The site on this ABM domain-containing protein from Pseudomonadota poses a problem of mixed chemistry. Its helices display glutamates and aspartates right beside methionine, valine, leucine and proline, so a binder has to cover nonpolar surface without stripping water from carboxylates and leaving them unpaired. The binder here is a nanobody (VHH). All structures are predicted, and every binding outcome is inferred from them rather than measured.

Target sequence: MKPVVRVSILRCAPEHFAELRQMAAEADSVLRPGIEAMDGLLSFYFGADEATSSLTNVSLWTSLEAAKQLDTFQPMLDLGKPFIAKGATFERPIMNYATLWQLKGSASFDEAAS

Starting nanobody: EVQLVESGGGVVQPGGSLRLSCAASGFIFSKKLMSWVRQAPGKGPEWVSSIFPGGKFMMYADSVKGRFTISRDNSKNTLYLQMNSLRPEDTALYYCAKDVGPSQPAGRSSQGTLVTVSS

Computed backbone of the complex, before any changes:
């Protein structure tokens, strides 16, 4: 069984991006305990791109069933309401990709350098 | 250990105001979602409001929107709830909680502060 890549994208008008980026950064501590406890989570990323005024959640799961846990994770659904109130749009459908091949990188990330 | 101590409750007439405080210790307050939850006599817990770690983003139950304001002072490890235009149905024990949102049941780990709205 190969893993599943889940991708969720949120877009907004440029004038709202800085605030929505900050909200997304702060969501880390709010959502982390529930997401870390989910079965089949392999990795989870939440990112931002100013040039396109977009935020993305990318996660890797052991199966499609595991990835779909996020579709009904109520704390994330509740926290989406402030984003929508600021005019954010979630791209639909949420994409779940079957992995065709993967590589494991050898680089490390040094938080002290950032 | 985590400690949450609420204050500021009391008896007030309908239309009145109260300001609740919650003093927090035993965790990194500035990194946590903080919430107010209330429990009326004979009823289950009801989420009232939450505030994001940075203090700029808030959520409110529909029943309190426009009347209540949640805030925090991360330098004092203190959470606040300004309650205006109080109604008899706001009568409840109010307590604060960490890591509790609108859809998560609140486990009470503190005494709370009683708010009674009556003529």
């Amino acid at each position: 069984m190969k893993p599943v890549v889940r991708v969720s994208i949120l877009r907004c008008a440029p004038e709202h991006f800085a605030e929505l980026r900050q909200m997304a950064a702060e969501a880390d501590s709010v959502l982390r305990p529930g997401i870390e406890a989910m079965d089949g989570l392999l990795s989870f990323y939440f990112g931002a791109d100013e040039a396109t005024s977009s935020l993305t959640n990318v996660s890797l799961w052991t199966s499609l069933e595991a990835a779909k846990q996020l579709d009904t994770f109520q704390p994330m659904l509740d926290l989406g309401k402030p984003f929508i109130a600021k005019g954010a749009t979630f791209e639909r459908p949420i994409m779940n990709y079957a992995t065709l091949w993967q590589l494991k990188g050898s680089a490390s990330f040094d938080e002290a350098a950032s | 250990e985590v400690q949450l101590v609420e204050s500021g409750g009391g008896v007030v007439q309908p239309g009145g105001s109260l300001r609740l405080s919650c003093a927090a210790s035993g965790f990194i307050f500035s990194k946590k979602l903080m919430s107010w939850v209330r429990q009326a006599p004979g009823k289950g817990p009801e989420w009232v409001s939450s505030i994001f770690p940075g203090g700029k983003f808030m959520m409110y139950a529909d029943s309190v929107k426009g009347r209540f304001t949640i805030s925090r002072d991360n330098s004092k490890n203190t959470l606040y709830l300004q309650m205006n235009s109080l109604r008899p149905e706001d009568t409840a024990l109010y307590y604060c909680a960490k890591d509790v949102g609108p859809s998560q049941p609140a486990g009470r780990s503190s005494q709370g502060t009683l708010v009674t709205v009556s003529s």

Numbering runs sequentially along each chain and follows no antibody scheme. In the starting model, the nanobody's CDR1 meets target S29 and V30, CDR2 gathers around target E26, and CDR3 lies against target Q74, P75 and D78. Each mutant is made from, and compared with, the best design so far, called the incumbent.

## Mutant 1: P102->T

Binder P102, in CDR3, rests against target D78. What is modeled here is its replacement by threonine, which appears to impair binding. The mutant cannot be placed on the target with confidence, and proline stays. Its ring restricts the backbone and may help hold the loop in shape.

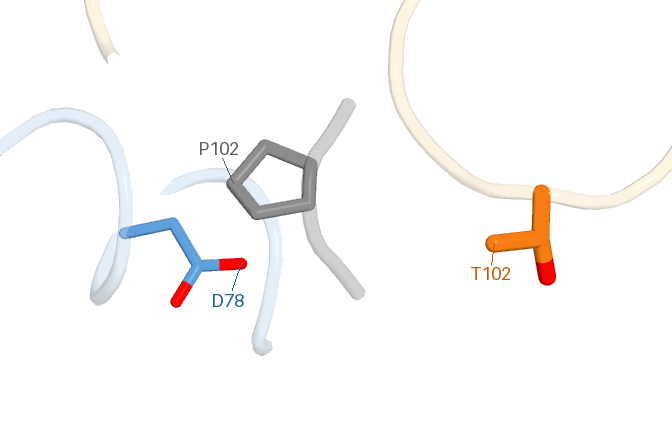
P102->T laid onto the earlier design's pose beside target D78, with the old side chain gray, the new one orange and target residues blue. Only one of the repeated predictions is pictured each time, with dashes for its possible hydrogen bonds; the discussion ignores those that don't recur across predictions.

## Mutant 2: F57->Y

Binder F57 lies across target E19, Q22, M23 and E26. It would seem that F57->Y leaves predicted affinity lower, and no reliable pose emerges. Tyrosine adds only a hydroxyl, so perhaps the tip of the ring has no room or no partner for a polar group.

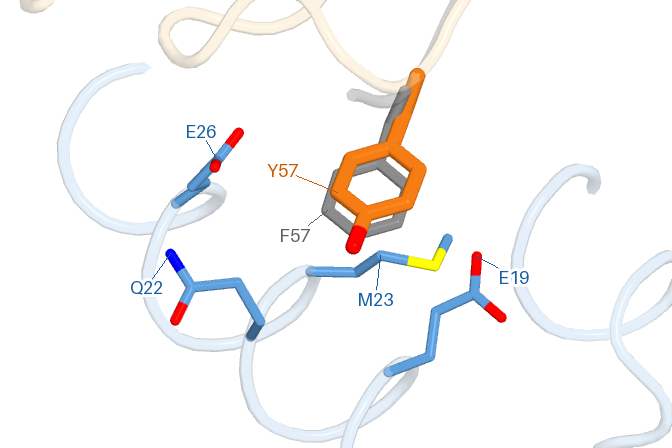
F57->Y with target E19, Q22, M23 and E26.

## Mutant 3: G54->F

Binder G54 hydrogen-bonds to target E26 through its backbone. G54->F, when placed in the incumbent, shifts predicted binding unfavorably. The resulting complex is too uncertain to read, but a bulky ring could plausibly hinder the close approach of backbone to carboxylate.

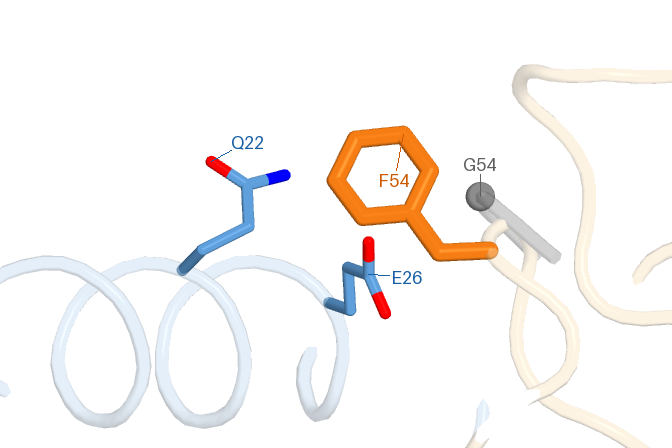
G54->F with target Q22 and E26.

## Mutant 4: S103->E

Binder S103 touches target Q74 and hydrogen-bonds to target D78 through both backbone and side chain. The mutation modeled in this case is S103->E, and it appears to weaken binding. There is no dependable pose. A likely cause is that a hydroxyl able to donate to D78 gives way to a carboxylate that repels it.

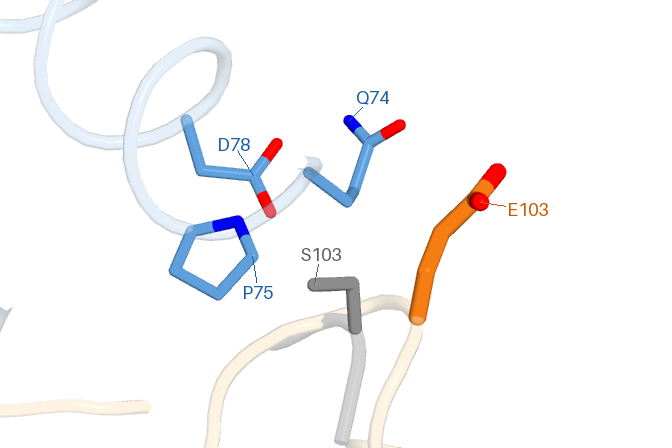
S103->E with target Q74, P75 and D78.

## Mutant 5: P53->K

Binder P53 sits against target E26. Changing it to lysine would seem to leave computed affinity lower. The prediction settles on no convincing arrangement, so contacts cannot explain the loss. A positive charge near an acidic patch is apparently not sufficient in itself.

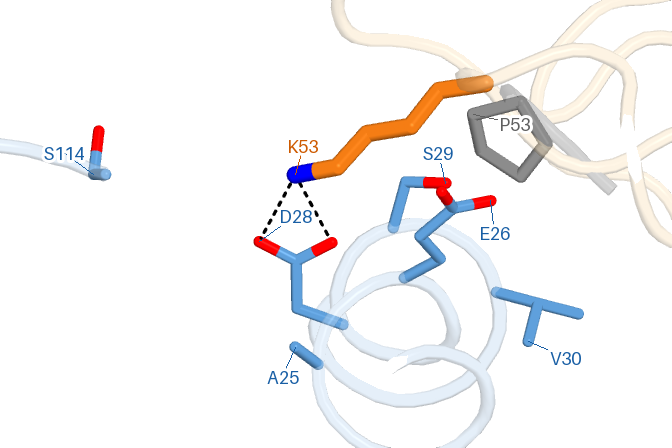
P53->K with target A25, E26, D28, S29 and V30.

## Mutant 6: G54->S

The incumbent is still the starting design, whose G54 offers target E26 only a backbone hydrogen bond. G54->S, placed in that design, shifts predicted binding favorably and is carried forward. Serine keeps the backbone bond and also engages E26 with its hydroxyl. The gain probably comes from satisfying the carboxylate more fully while adding very little bulk.

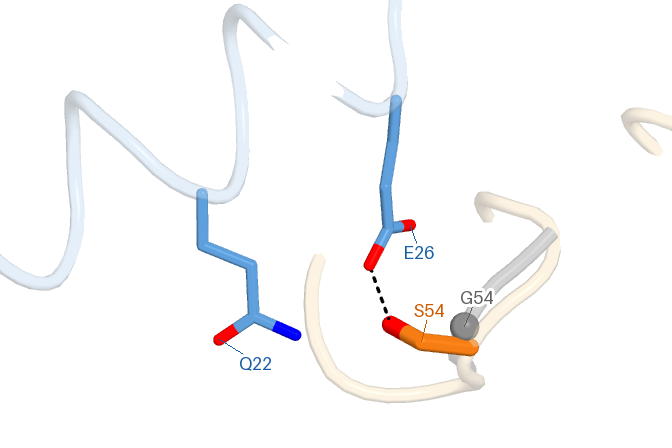
G54->S with target Q22 and E26.

## Mutant 7: S103->K

Here the model has lysine in place of binder S103, the partner of target Q74 and D78, and this appears to impair binding. No trustworthy pose results. Although lysine complements the charge of D78, its amine sits on a long, flexible chain and probably cannot reproduce serine's short-range hydrogen bonding.

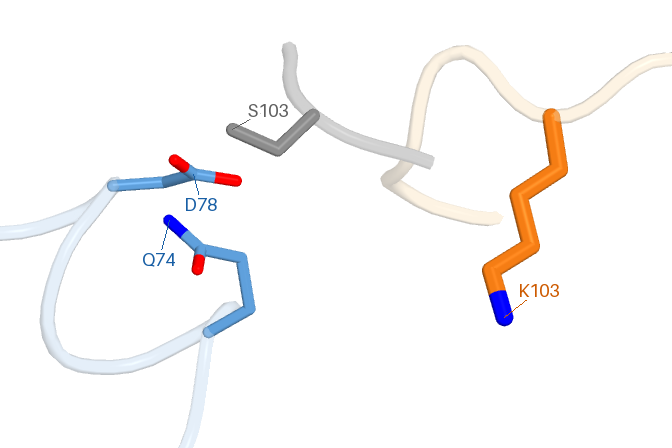
S103->K laid onto the earlier design's pose, with target Q74 and D78.

## Mutant 8: S54->K

Binder S54 holds target E26 by backbone and hydroxyl. It would seem that S54->K leaves predicted affinity far lower, with the nanobody's placement unresolved. The hydroxyl is gone, and the longer side chain may fit this spot too poorly for its charge to help.

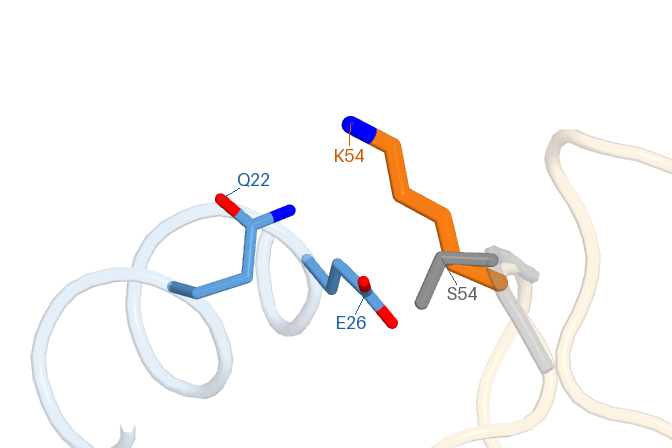
S54->K with target Q22 and E26.

## Mutant 9: S54->D

Aspartate is a shorter replacement for the same serine, which is hydrogen-bonded to target E26. Placed in the incumbent, S54->D shifts predicted binding sharply for the worse, and no credible complex forms. Aspartate's side chain normally cannot donate a hydrogen bond, and its charge would be expected to repel E26. Serine stays.

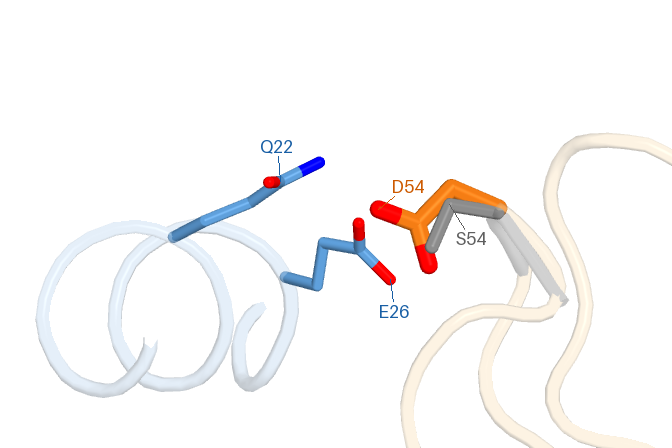
S54->D laid onto the earlier design's pose, with target Q22 and E26.

## Mutant 10: F57->L

Binder F57 covers the target helix at E19, Q22, M23 and E26. What is modeled is F57->L, and it appears to impair binding severely, leaving the pose in doubt. Leucine is hydrophobic but lacks a broad, flat face. Taken with the tyrosine result, this suggests that the surface suits a plain aromatic ring.

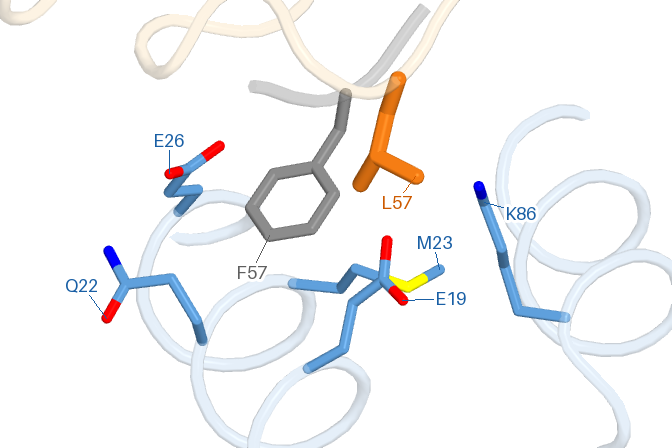
F57->L with target E19, Q22, M23, E26 and K86.

## Mutant 11: P53->R

In the incumbent, binder P53 only grazes target E26 and S29. It would seem that P53->R leaves predicted affinity higher, and this mutant takes over.

Arginine lies along target E26, hydrogen-bonds to the backbone of A25 and forms a salt bridge with D28. Elsewhere, binder F52 gains contact with target A27, and binder D99 now touches and hydrogen-bonds to target S29. The guanidinium group can serve a carbonyl and a carboxylate at once, which may be why it does what lysine does not. The comparison is imperfect, however, because the lysine mutant has glycine at position 54.

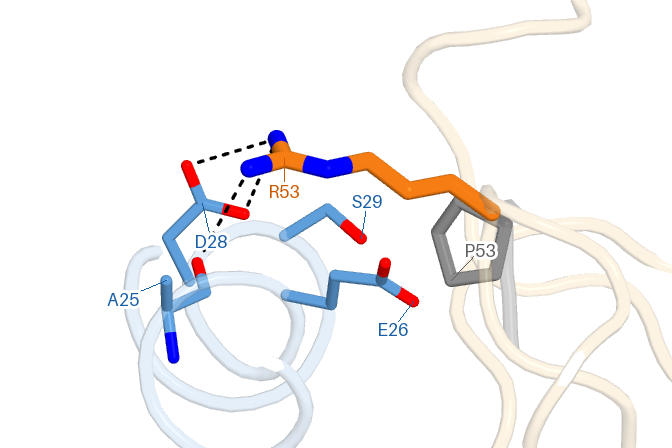
P53->R with target A25, E26, D28 and S29.

## Mutant 12: S103->T

Threonine adds a methyl to binder S103, which contacts target Q74 and hydrogen-bonds to D78. In the incumbent, S103->T shifts computed binding unfavorably. Threonine touches target Q74 and P75 but loses the bonds to D78, and binder Q104 comes away from P75. The branch probably displaces the loop, so keeping a hydroxyl does not preserve its geometry.

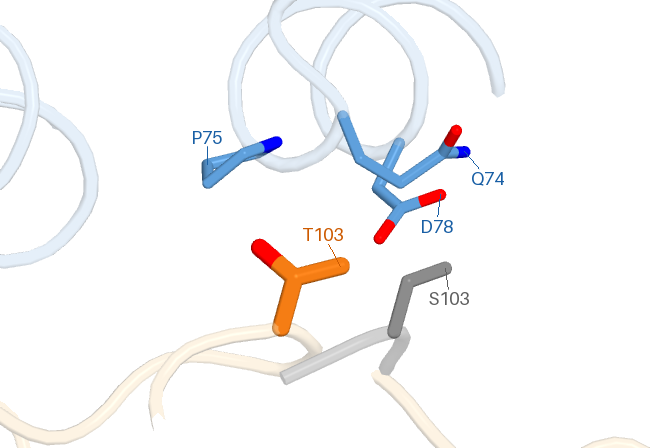
S103->T with target Q74, P75 and D78.

## Mutant 13: K32->H

Binder K32, in CDR1, makes only glancing contact with target S29. The change modeled here is K32->H, which appears to enhance binding and joins the incumbent. Histidine is just as marginal against S29, so the contacts do not account for the improvement.

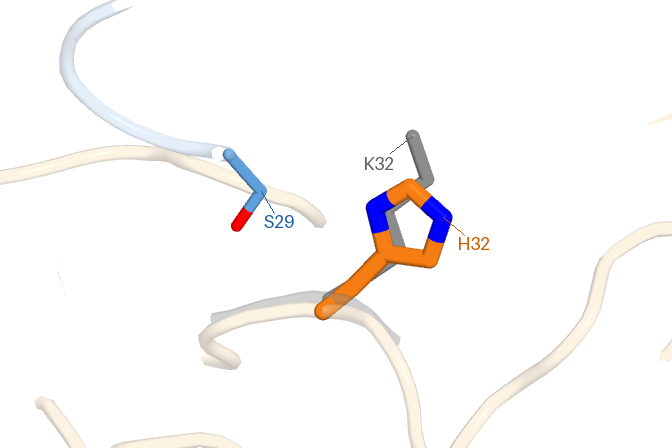
K32->H with target S29.

## Mutant 14: R53->F

Binder R53 engages the target's A25 backbone, E26 and D28. R53->F would seem to leave predicted affinity much lower, and the model finds no secure placement. A phenyl ring can supply neither the hydrogen bond nor the salt bridge, and its rigid bulk may also be awkward on this polar patch.

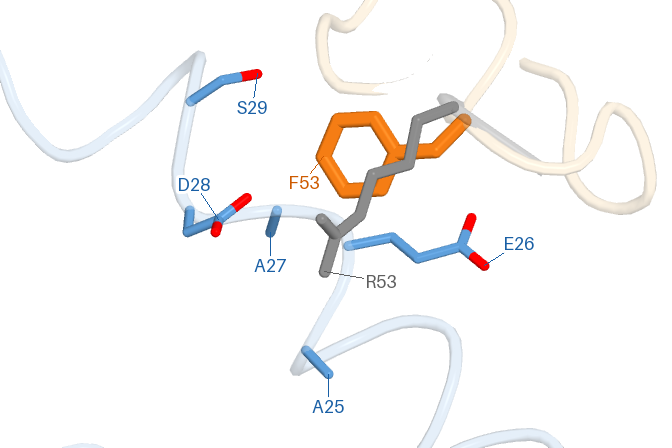
R53->F laid onto the earlier design's pose, with target A25, E26, A27, D28 and S29.

## Mutant 15: P102->E

Binder P102 still leans on target D78. P102->E, when introduced into the incumbent, shifts predicted binding strongly for the worse. The glutamate makes a salt bridge with target K81 but also remains against D78, bringing like charges together. That repulsion, perhaps with the loss of proline's rigidity, seems to outweigh the new pairing.

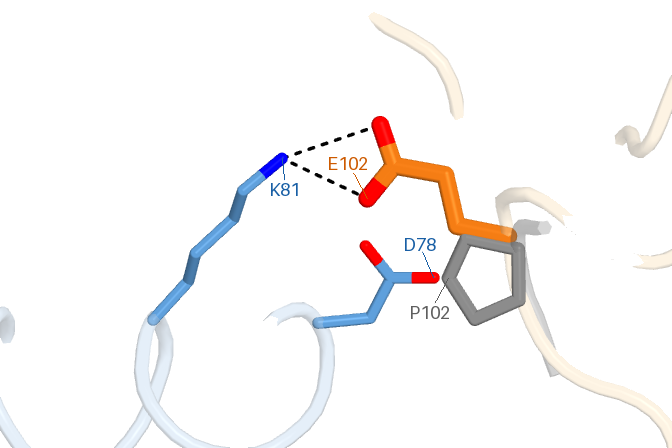
P102->E with target D78 and K81.

## Mutant 16: G101->L

Binder G101 scarcely reaches target V30. What is modeled in this case is leucine at that position, and it appears to strengthen binding, so the mutation is kept.

Leucine nestles against target V30, P75, D78 and L79, spanning both helical stretches of the site. Other contacts appear too: binder H32 with target S29, binder F57 with target K86, and binder D99 with target V30. The likely explanation is that leucine fills a largely nonpolar space that glycine leaves empty, seating the whole nanobody more closely.

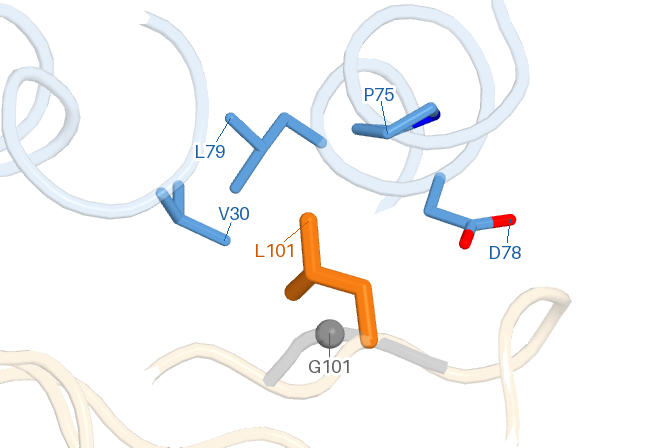
G101->L with target V30, P75, D78 and L79.

## Mutant 17: F52->L

Binder F52 fits against target M23, E26, A27 and L79. It would seem that F52->L leaves modeled affinity lower. Leucine keeps M23 and E26 but loses A27 and L79, and binder F57 parts from target K86. Binder L33 gains contact with target V30, and binder R53 a backbone hydrogen bond to target E26, apparently without compensating. Leucine is probably too small to bridge the helices from here.

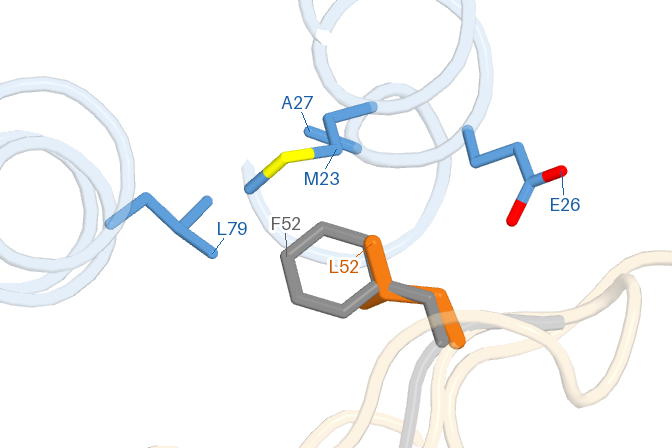
F52->L with target M23, E26, A27 and L79.

## Mutant 18: F52->R

The target residues around binder F52 are the acidic E26 and the nonpolar M23, A27 and L79. F52->R, placed in the incumbent, shifts predicted binding very unfavorably, and no well-defined pose survives. Burying a charge among those nonpolar groups presumably costs more than any attraction to E26 could repay.

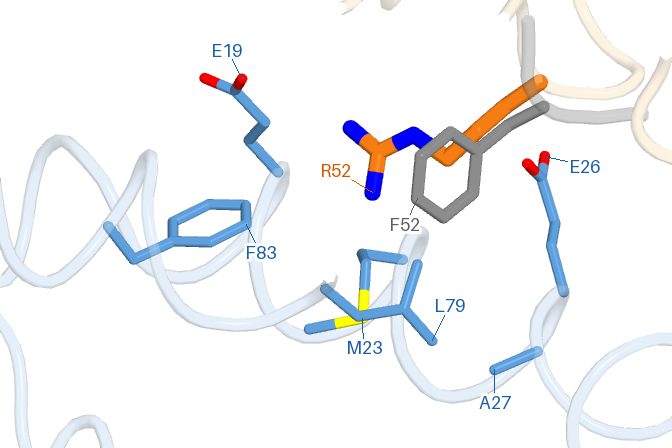
F52->R with target E19, M23, E26, A27, L79 and F83.

## Mutant 19: R53->L

Binder R53 runs along target E26 and makes polar contacts with A25 and D28. Modeled here is R53->L, which appears to impair binding. Leucine still lies against E26 and hydrogen-bonds to it through the backbone, but the links to A25 and D28 disappear. Binder K56 gains a hydrogen bond to target Q22, while binder L33 loses its backbone bond to target S29. Leucine seems to replace arginine's aliphatic stem but not its charged head, and arginine stays.

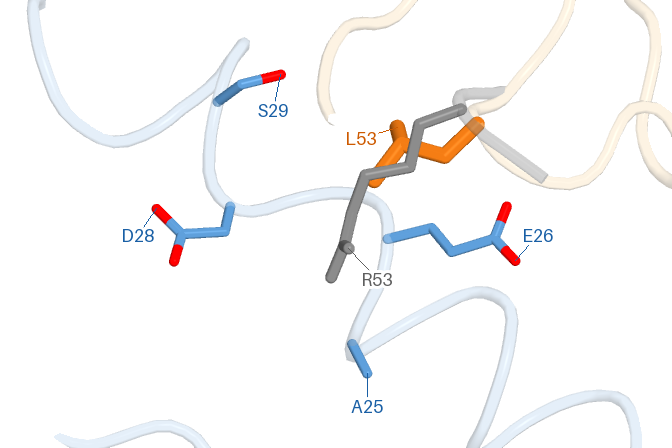
R53->L with target A25, E26, D28 and S29.

## The resulting design

The best design overall carries K32->H, P53->R, G54->S and G101->L. It is predicted to bind far better than the starting nanobody, and its interface is modeled with confidence.

Final sequence: EVQLVESGGGVVQPGGSLRLSCAASGFIFSKHLMSWVRQAPGKGPEWVSSIFRSGKFMMYADSVKGRFTISRDNSKNTLYLQMNSLRPEDTALYYCAKDVLPSQPAGRSSQGTLVTVSS

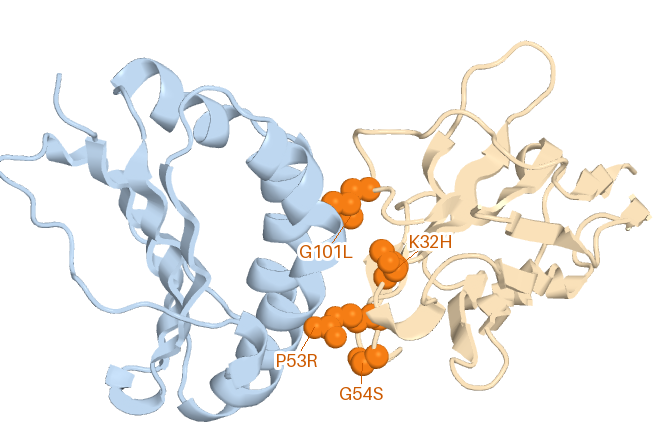
The whole final complex, with the target pale blue, the binder pale orange and the side chains that differ from the start as orange spheres.

## What this target wants

At the target's acidic residues, the predictions favor hydrogen-bond donors of suitable reach. That means serine at binder position 54 for target E26, serine at 103 for target D78, and arginine at 53 for target D28 and the A25 backbone. Opposite charge alone is a poor guide, since lysine lowers predicted binding at each of these positions.

Over the nonpolar surface, they favor side chains that match its shape. Phenylalanine at binder position 52 reaches from target M23 to L79, phenylalanine at 57 covers the helix from target E19 to E26, and leucine at 101 sits among target V30, P75 and L79. Proline is the best of the residues tried at binder position 102, and histidine is preferred to lysine at 32, for reasons that remain unclear.

The predictions argue against acidic side chains at binder positions 54, 102 and 103, where they face target carboxylates. They also disfavor bulk at 54, even an extra methyl at 103, a hydrophobic replacement for R53, and any of the tested changes that shrink F52 or F57 or make them more polar.